Biochemist: The target is the bacterial ribonuclease VapC, with this sequence: MTRAFLDSNVVVYAFSDDPRNGVAEELLGRGCEISVQVLNEFAHVARRKLGLSWAEICDAVEAITTLSRTVHPLDLVTHQDAVRLAERHKFGFYDALIVASALRAGCTVLHSEDLQHGLVVEGQLRIENPFRAE

The starting design is a nanobody of 122 residues: QVQLVESGGGSVQPGESLRLSCQASGRSFILPEMAWYRQAPGKQRELVARIDPAGDATYGDSAWGRFTISRDNTRNTVYLQMTSLNVEDTAVYYCNGTAIILSPGVSREDYWGRGTQVTVSS

Predicted starting complex, target first:
Amino acid sequence: MTRAFLDSNVVVYAFSDDPRNGVAEELLGRGCEISVQVLNEFAHVARRKLGLSWAEICDAVEAITTLSRTVHPLDLVTHQDAVRLAERHKFGFYDALIVASALRAGCTVLHSEDLQHGLVVEGQLRIENPFRAE
Amino acid sequence: QVQLVESGGGSVQPGESLRLSCQASGRSFILPEMAWYRQAPGKQRELVARIDPAGDATYGDSAWGRFTISRDNTRNTVYLQMTSLNVEDTAVYYCNGTAIILSPGVSREDYWGRGTQVTVSS
């Protein structure tokens, strides 16, 4: 039974006029899991790049949280895990936060465009790029 | 965009039961809240029941204790189980929901089904 976690840009594409929109919408609709950090990054990008009003962002976040199986909070343990992962794997820190959250959630797949497709983190979490052409 | 389609209406005798279904279809949407309304001849449309994504329900006065609303989020379907029907329940039953459309551009839009007739006659 696969429990999958979504990276921030997958969620952003679900609300974008972009060729990746269809795949992203399908993933968002599966009942995947996310971190609150994904919502933070979504709100920032939605405001600055998609031009959504705060009312529209509120509606979008409601849609995201309704579709998600679980929205995981950030806490100090997750932060500390992220620091270790960023050092070990040379992840950007916000990517490391999302990876740490996915690991703590017990997920086995993280859908990410930017992280290395096929990487297995801690023998548990496989990174999959859902937008690969093949 | 979004289409709501009711089914399960029909003619029954007093005291019998019916189960209504409403299936939502479309692209790039979600329905946080779904509801059943009804309109009897010569009367105003009235709320029967409302349900949120978590399954928490609110009932109108006419439905109290006799009707149960439920939903299946994986099928985008809402149900109304009606028991102990009486002649006063004769009405067209409408499915309703306010959708959040995900793209292009986020919007919140109200949708209604065409309705399904329920007739209770002795």
């Amino acid at each position: 039974m696969t429990r999958a976690f979504l990276d921030s840009n997958v969620v952003v594409y679900a609300f974008s006029d972009d060729p990746r929109n269809g795949v992203a919408e399908e993933l968002l609709g599966r009942g995947c899991e996310i971190s609150v950090q994904v919502l933070n990054e979504f709100a920032h990008v939605a405001r600055r790049k998609l031009g959504l009003s705060w009312a529209e962002i509120c509606d979008a976040v409601e849609a995201i949280t309704t579709l998600s199986r679980t929205v995981h909070p950030l806490d100090l343990v997750t932060h500390q895990d992220a620091v270790r992962l960023a050092e070990r794997h040379k992840f950007g820190f916000y990517d490391a936060l999302i990876v740490a959250s996915a690991l703590r959630a017990g997920c086995t797949v993280l859908h990410s465009e930017d992280l290395q497709h096929g990487l297995v983190v801690e023998g548990q979490l496989r990174i999959e790029n859902p937008f690969r052409a093949e | 965009q979004v289409q709501l389609v009711e089914s399960g209406g029909g003619s029954v005798q007093p005291g019998e039961s019916l189960r209504l279904s409403c299936q939502a279809s479309g692209r790039s949407f979600i329905l946080p809240e779904m509801a059943w309304y009804r309109q009897a001849p010569g009367k105003q449309r009235e709320l029967v029941a409302r349900i949120d994504p978590a399954g928490d329900a609110t009932y109108g006065d006419s439905a109290w204790g006799r009707f149960t609303i439920s939903r299946d989020n994986t099928r985008n379907t809402v149900y109304l189980q009606m028991t102990s029907l009486n002649v006063e329940d004769t009405a067209v039953y409408y499915c309703n929901g306010t959708a959040i459309i995900l793209s292009p551009g986020v919007s919140r839009e109200d949708y209604w089904g065409r309705g399904t007739q329920v007739t209770v006659s002795s």

How does it sit on the target?

Structural biologist: It meets a mostly helical surface with all three CDR loops. I number each chain sequentially, without an antibody numbering scheme. The structures are models, so every effect on binding is a prediction and not a measurement.

In CDR1, Ser28 hydrogen-bonds to the target's Glu25, and Ile30 rests on its Ala63, Thr66 and Leu67. Pro53 in CDR2 also touches Thr66. In CDR3, Ile100 lies against the target's Asp59, Glu62 and Ala63, while Leu102 and Ser103 meet its Phe15. The binder's Val106 nestles among Phe15, Leu52, Glu56, Asp59 and Ala60, and its Arg108 forms salt bridges with Asp59 and Glu62. This design is our baseline until a variant outperforms it.

Biochemist: Take arginine 108 to serine, which replaces the partner of the target's Asp59 and Glu62. Is that a gain, a loss or neutral for binding?

Structural biologist: A predicted loss. The variant has no reliable modelled pose, so I cannot describe new contacts. Serine is short and uncharged, and presumably cannot replace arginine's attraction to those carboxylates.

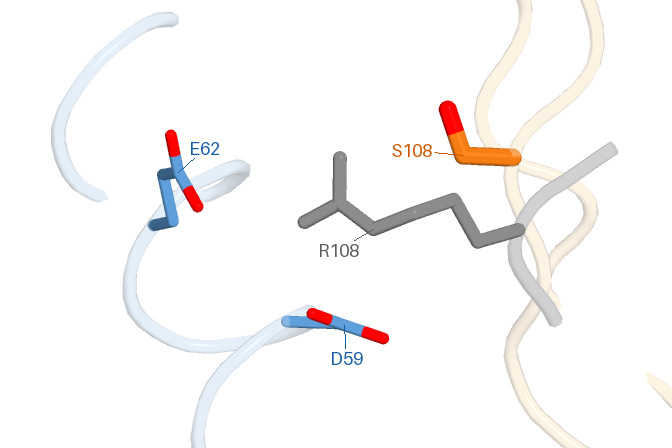
Arginine 108 to serine beside the target's Asp59 and Glu62, with the old side chain gray, the new one orange and target residues blue. Only one of the repeated predictions is pictured each time, with dashes for its possible hydrogen bonds; the text counts only contacts that most of the models share.

Biochemist: What happens to binding with arginine 108 to leucine, at that same acidic patch?

Structural biologist: It probably deteriorates, and again the prediction settles on no convincing pose. Leucine offers more bulk than serine but no charge, which suggests that filling space here is not enough. The baseline keeps Arg108.

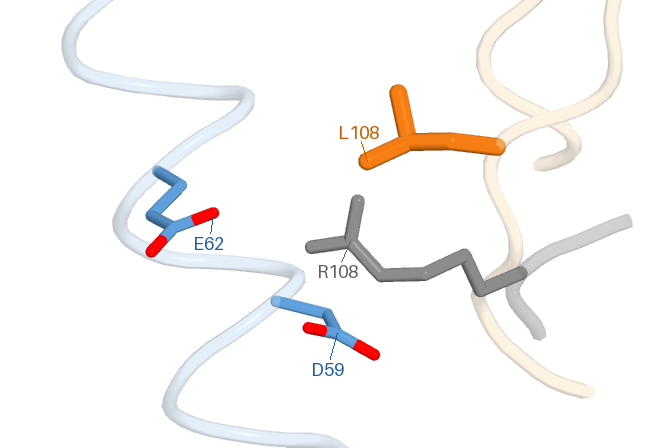
Arginine 108 to leucine, with the target's Asp59 and Glu62.

Biochemist: The binder's Pro53 touches the target's Thr66. Does proline 53 to histidine make a better binder than the baseline?

Structural biologist: Yes, it is predicted to be far better, and it becomes the baseline. His53 lies against Thr66 just as proline does, so the contacts alone do not explain so large a gain. The imidazole may cover the threonine more fully, or removing proline may let CDR2 settle differently.

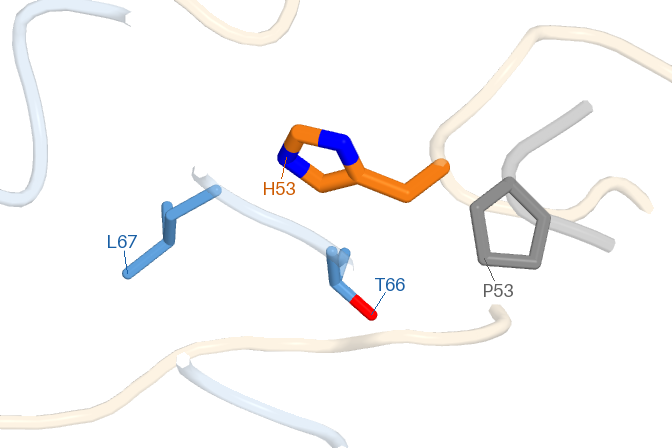
Proline 53 to histidine, with the target's Thr66 and Leu67.

Biochemist: The binder's Leu102 leans on the target's Phe15. How would you label leucine 102 to valine?

Structural biologist: As a loss in predicted binding, so leucine stays. Val102 still reaches Phe15, although the neighbouring Ser103 no longer does. Valine is one carbon smaller and may fill the space beside the aromatic ring less well.

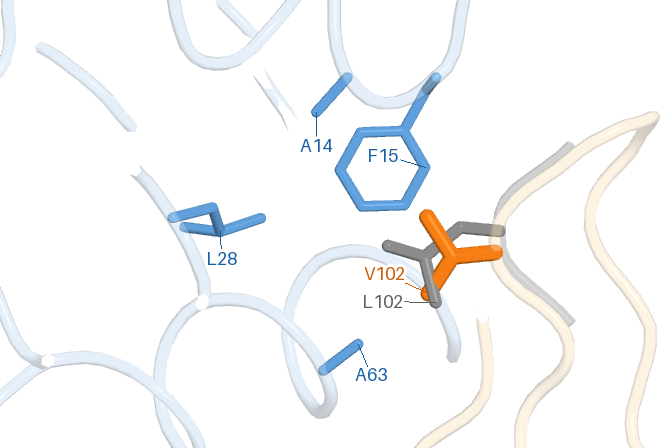
Leucine 102 to valine, with the target's Ala14, Phe15, Leu28 and Ala63.

Biochemist: And what does leucine 102 to isoleucine do, against that same Phe15?

Structural biologist: Binding probably stays level, and the baseline is unchanged. Ile102 keeps the contact with Phe15. Ser103 loses its own here too, so that is unlikely to explain the valine result. Since valine and isoleucine both branch close to the backbone, the likelier distinction is size: isoleucine retains leucine's hydrophobic volume.

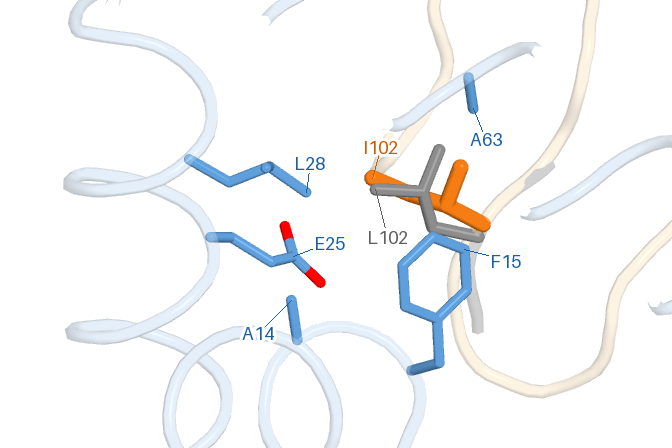
Leucine 102 to isoleucine, with the target's Ala14, Phe15, Glu25, Leu28 and Ala63.

Biochemist: The binder's Ile30 rests on the target's Ala63, Thr66 and Leu67. Is isoleucine 30 to aspartate an improvement on the baseline?

Structural biologist: No, it is predicted to be a far poorer binder, with no dependable pose. That stretch of helix is largely nonpolar. A carboxylate placed against it would have to shed water without finding a positive partner, which is probably costly.

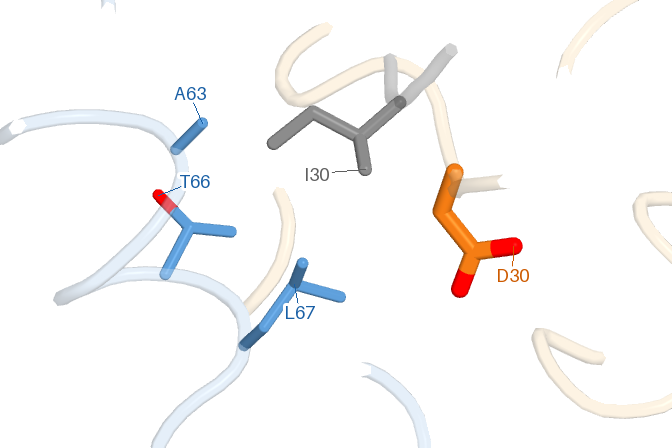
Isoleucine 30 to aspartate, overlaid on the baseline's pose, with the target's Ala63, Thr66 and Leu67.

Biochemist: The binder's Pro32 only grazes the target's Glu62. Is proline 32 to alanine a gain, a loss or neutral?

Structural biologist: A large predicted loss, and the variant cannot be placed with confidence. So faint a contact hardly accounts for that. Proline restricts the backbone, so my inference is that it holds CDR1 in a shape that presents its neighbours to the target.

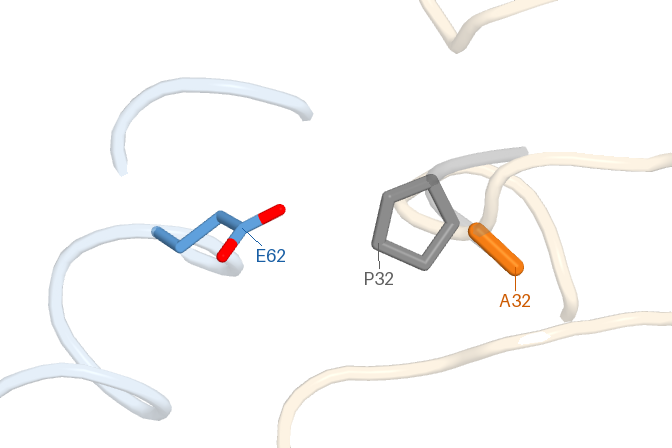
Proline 32 to alanine, overlaid on the baseline's pose, with the target's Glu62.

Biochemist: The binder's Ile100 lies against the target's Asp59, Glu62 and Ala63. What becomes of binding with isoleucine 100 to asparagine?

Structural biologist: It probably deteriorates sharply, and no trustworthy pose emerges. A polar residue might seem suited to acidic neighbours, but aspartate and glutamate have nonpolar stems. Isoleucine likely fits against those and the alanine's methyl group, where an amide would be poorly satisfied. Ile30, Pro32 and Ile100 all remain in the baseline.

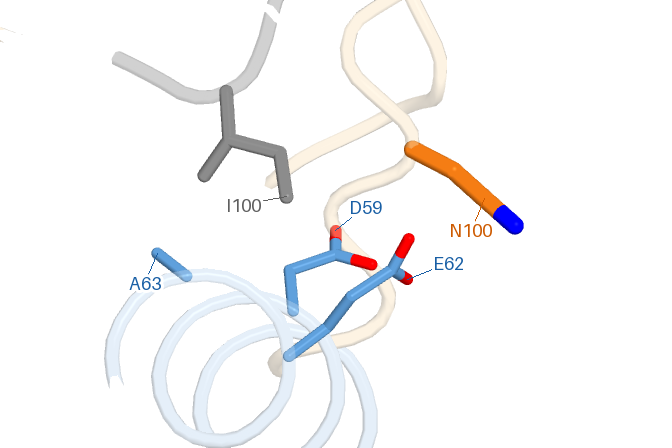
Isoleucine 100 to asparagine, overlaid on the baseline's pose, with the target's Asp59, Glu62 and Ala63.

Biochemist: The binder's Ser28 hydrogen-bonds to the target's Glu25. Does serine 28 to alanine beat the baseline?

Structural biologist: No, its predicted binding is poorer, so serine stays. Ala28 merely brushes Glu25. The substitution removes only the hydroxyl, which points to the hydrogen bond as a useful contribution.

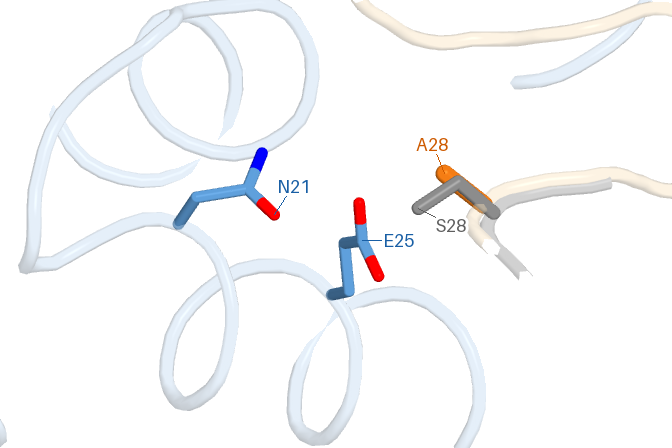
Serine 28 to alanine, with the target's Asn21 and Glu25.

Biochemist: Consider arginine 108 to serine again, now with His53 present. The arginine still pairs with the target's Asp59 and Glu62. Which label applies?

Structural biologist: Loss, by prediction. This time there is a pose to inspect, in which Ser108 scarcely reaches Asp59 and the salt bridges are gone. That supports the idea that the patch needs a long, positive side chain, and Arg108 is retained.

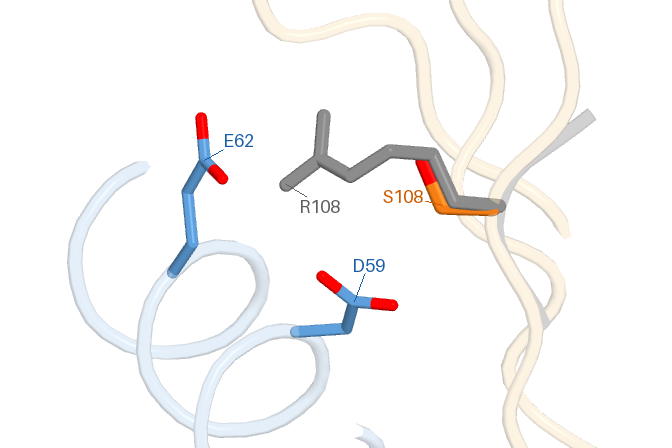
Arginine 108 to serine in the His53 background, with the target's Asp59 and Glu62.

Biochemist: How does binding respond to serine 28 to arginine, replacing the hydroxyl that bonds to the target's Glu25?

Structural biologist: It probably stays about level, so the baseline keeps serine. Arg28 forms a salt bridge with Glu25, touches the target's Asn21 and hydrogen-bonds to the backbone of its Ala14. Meanwhile the binder's Ser103 loses contact with Phe15. The new interactions may be offset by the cost of ordering and desolvating a long side chain. More contacts need not mean tighter predicted binding.

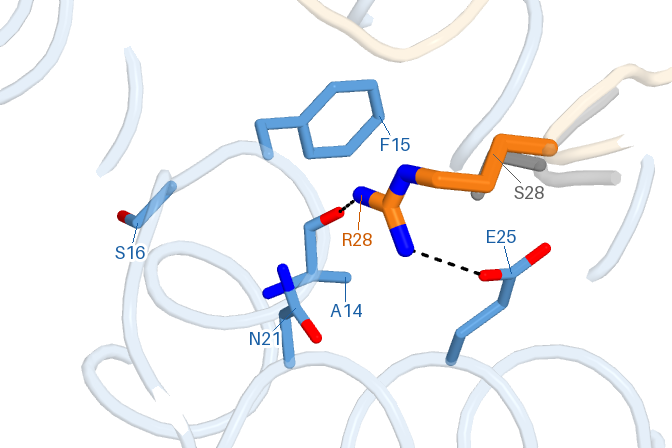
Serine 28 to arginine, with the target's Ala14, Phe15, Ser16, Asn21 and Glu25.

Biochemist: Is the binder better with isoleucine 30 to valine, on the patch formed by the target's Ala63, Thr66 and Leu67?

Structural biologist: Yes, it is predicted to be better, and it becomes the baseline. Val30 keeps the same partners, and the binder's His53 gains a hydrogen bond to the backbone of Thr66. Valine preserves the nonpolar character that aspartate lacks, and its smaller size may let CDR2 approach the helix more closely.

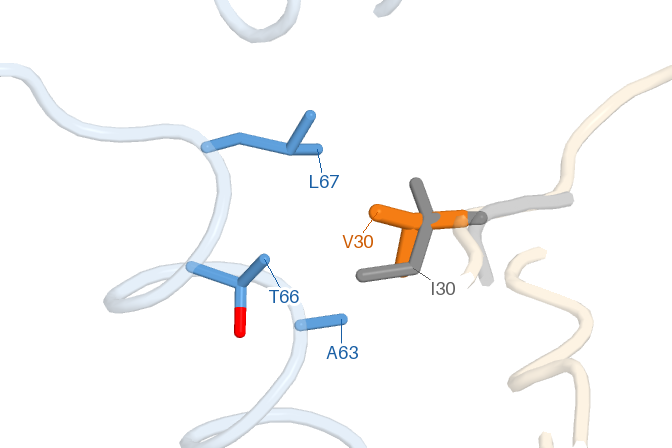
Isoleucine 30 to valine, with the target's Ala63, Thr66 and Leu67.

Biochemist: Ser28 still hydrogen-bonds to the target's Glu25. Where does serine 28 to lysine fall: gain, loss or neutral?

Structural biologist: It is a computed loss, and is not carried forward. Lys28 lies along Glu25, forms a salt bridge with it and hydrogen-bonds to the target's Asn21, so the contacts give no obvious reason. Lysine may pay a cost like arginine's without reaching the Ala14 backbone in return, though the two are compared with different baselines.

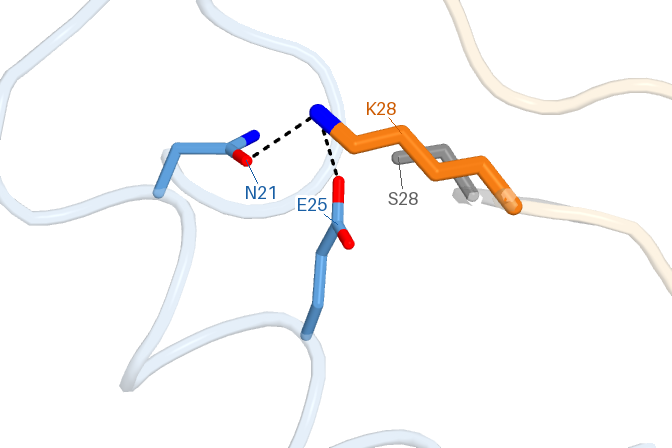
Serine 28 to lysine, with the target's Asn21 and Glu25.

Biochemist: The binder's His53 now both rests on the target's Thr66 and bonds to its backbone. What happens with histidine 53 to glutamine?

Structural biologist: Binding probably weakens, so histidine stays. Gln53 touches Thr66, but the backbone hydrogen bond disappears. A rigid ring may position its polar group better than a flexible amide does. That bond is unlikely to be histidine's whole advantage, since its gain over proline appears without it.

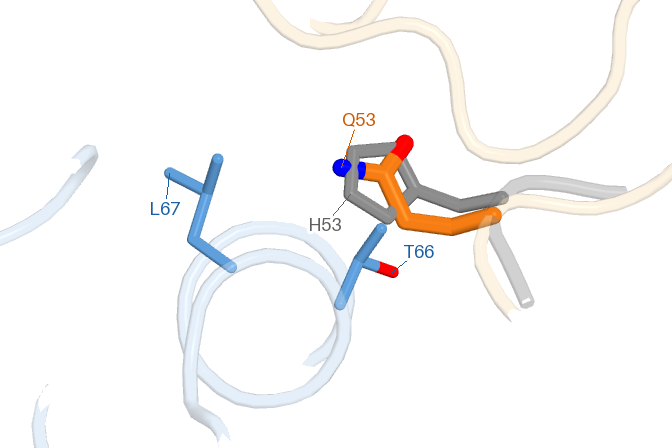
Histidine 53 to glutamine, with the target's Thr66 and Leu67.

Biochemist: In the current baseline, the binder's Ser103 hydrogen-bonds to the target's Glu25. Does serine 103 to arginine give a better binder?

Structural biologist: Yes, the prediction is better, and this is the new baseline. Arg103 forms a salt bridge with Glu25, hydrogen-bonds to the backbone of Ala14, and lies against Phe15, Ser16 and Asn21. The binder's Leu102 also comes to touch Glu25, and Ser28 adds a backbone hydrogen bond to it. Arginine at 28 reaches much the same site without a predicted gain. From 103 it may have a better approach, and it leaves Ser28 in place to share the glutamate.

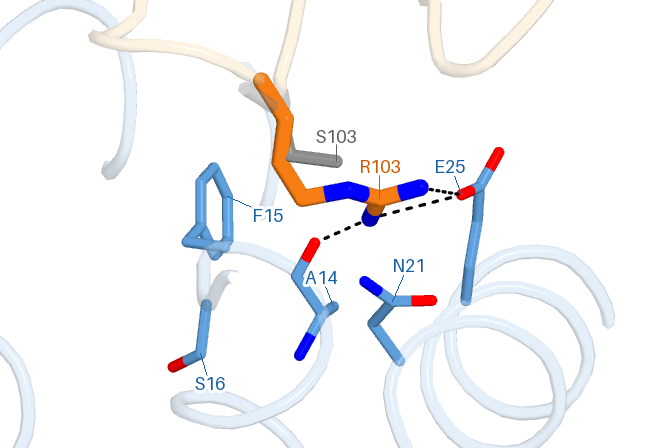
Serine 103 to arginine, with the target's Ala14, Phe15, Ser16, Asn21 and Glu25.

Biochemist: Leu102 now touches the target's Phe15 and Glu25. How do you label leucine 102 to isoleucine in this setting?

Structural biologist: Neutral in predicted binding, so leucine is kept. Ile102 holds the same partners, while Ser28 loses its backbone hydrogen bond to Glu25, apparently at little cost. Either isomer seems to supply enough nonpolar bulk.

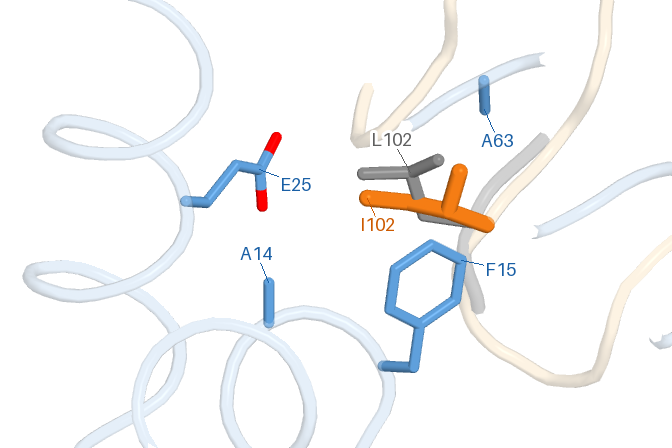
Leucine 102 to isoleucine in the Arg103 background, with the target's Ala14, Phe15, Glu25 and Ala63.

Biochemist: Which design is best overall?

Structural biologist: The one combining proline 53 to histidine, isoleucine 30 to valine and serine 103 to arginine. It has a confidently modelled interface and is predicted to bind far better than the start. Its sequence is: QVQLVESGGGSVQPGESLRLSCQASGRSFVLPEMAWYRQAPGKQRELVARIDHAGDATYGDSAWGRFTISRDNTRNTVYLQMTSLNVEDTAVYYCNGTAIILRPGVSREDYWGRGTQVTVSS

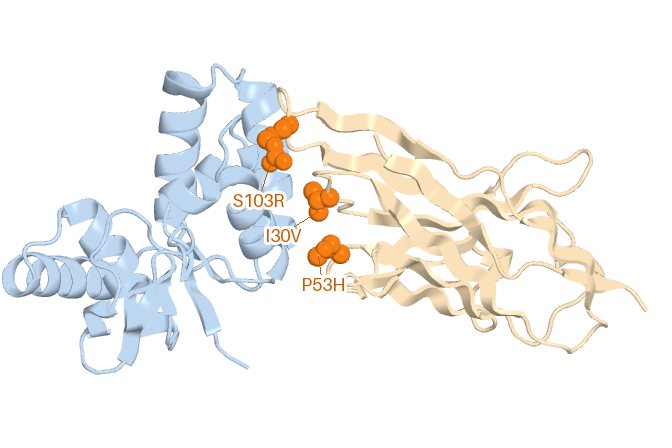
The whole final complex, with the target pale blue, the binder pale orange and side chains that differ from the start as orange spheres.

Biochemist: So what does this target want from a binder?

Structural biologist: The predictions favor nonpolar contacts flanked by well-placed positive charges. On the binder, that means a compact valine at 30 against the target's Ala63, Thr66 and Leu67, isoleucine at 100 by Ala63, and leucine or isoleucine at 102 against Phe15. Val106 also sits in the interface, though no variant tests it. Arginine is favored at 108 for the target's Asp59 and Glu62, and at 103 for Glu25 and the Ala14 backbone. Histidine suits 53 beside Thr66, serine suffices at 28, and proline is favored at 32, probably for loop shape.

They disfavor aspartate at 30, asparagine at 100 and alanine at 32 most strongly. They also argue against removing the charge at 108, shrinking 102 to valine, putting glutamine at 53, or using alanine or lysine at 28. Positive charge appears to help on this acidic surface only where the loop delivers it in a suitable geometry.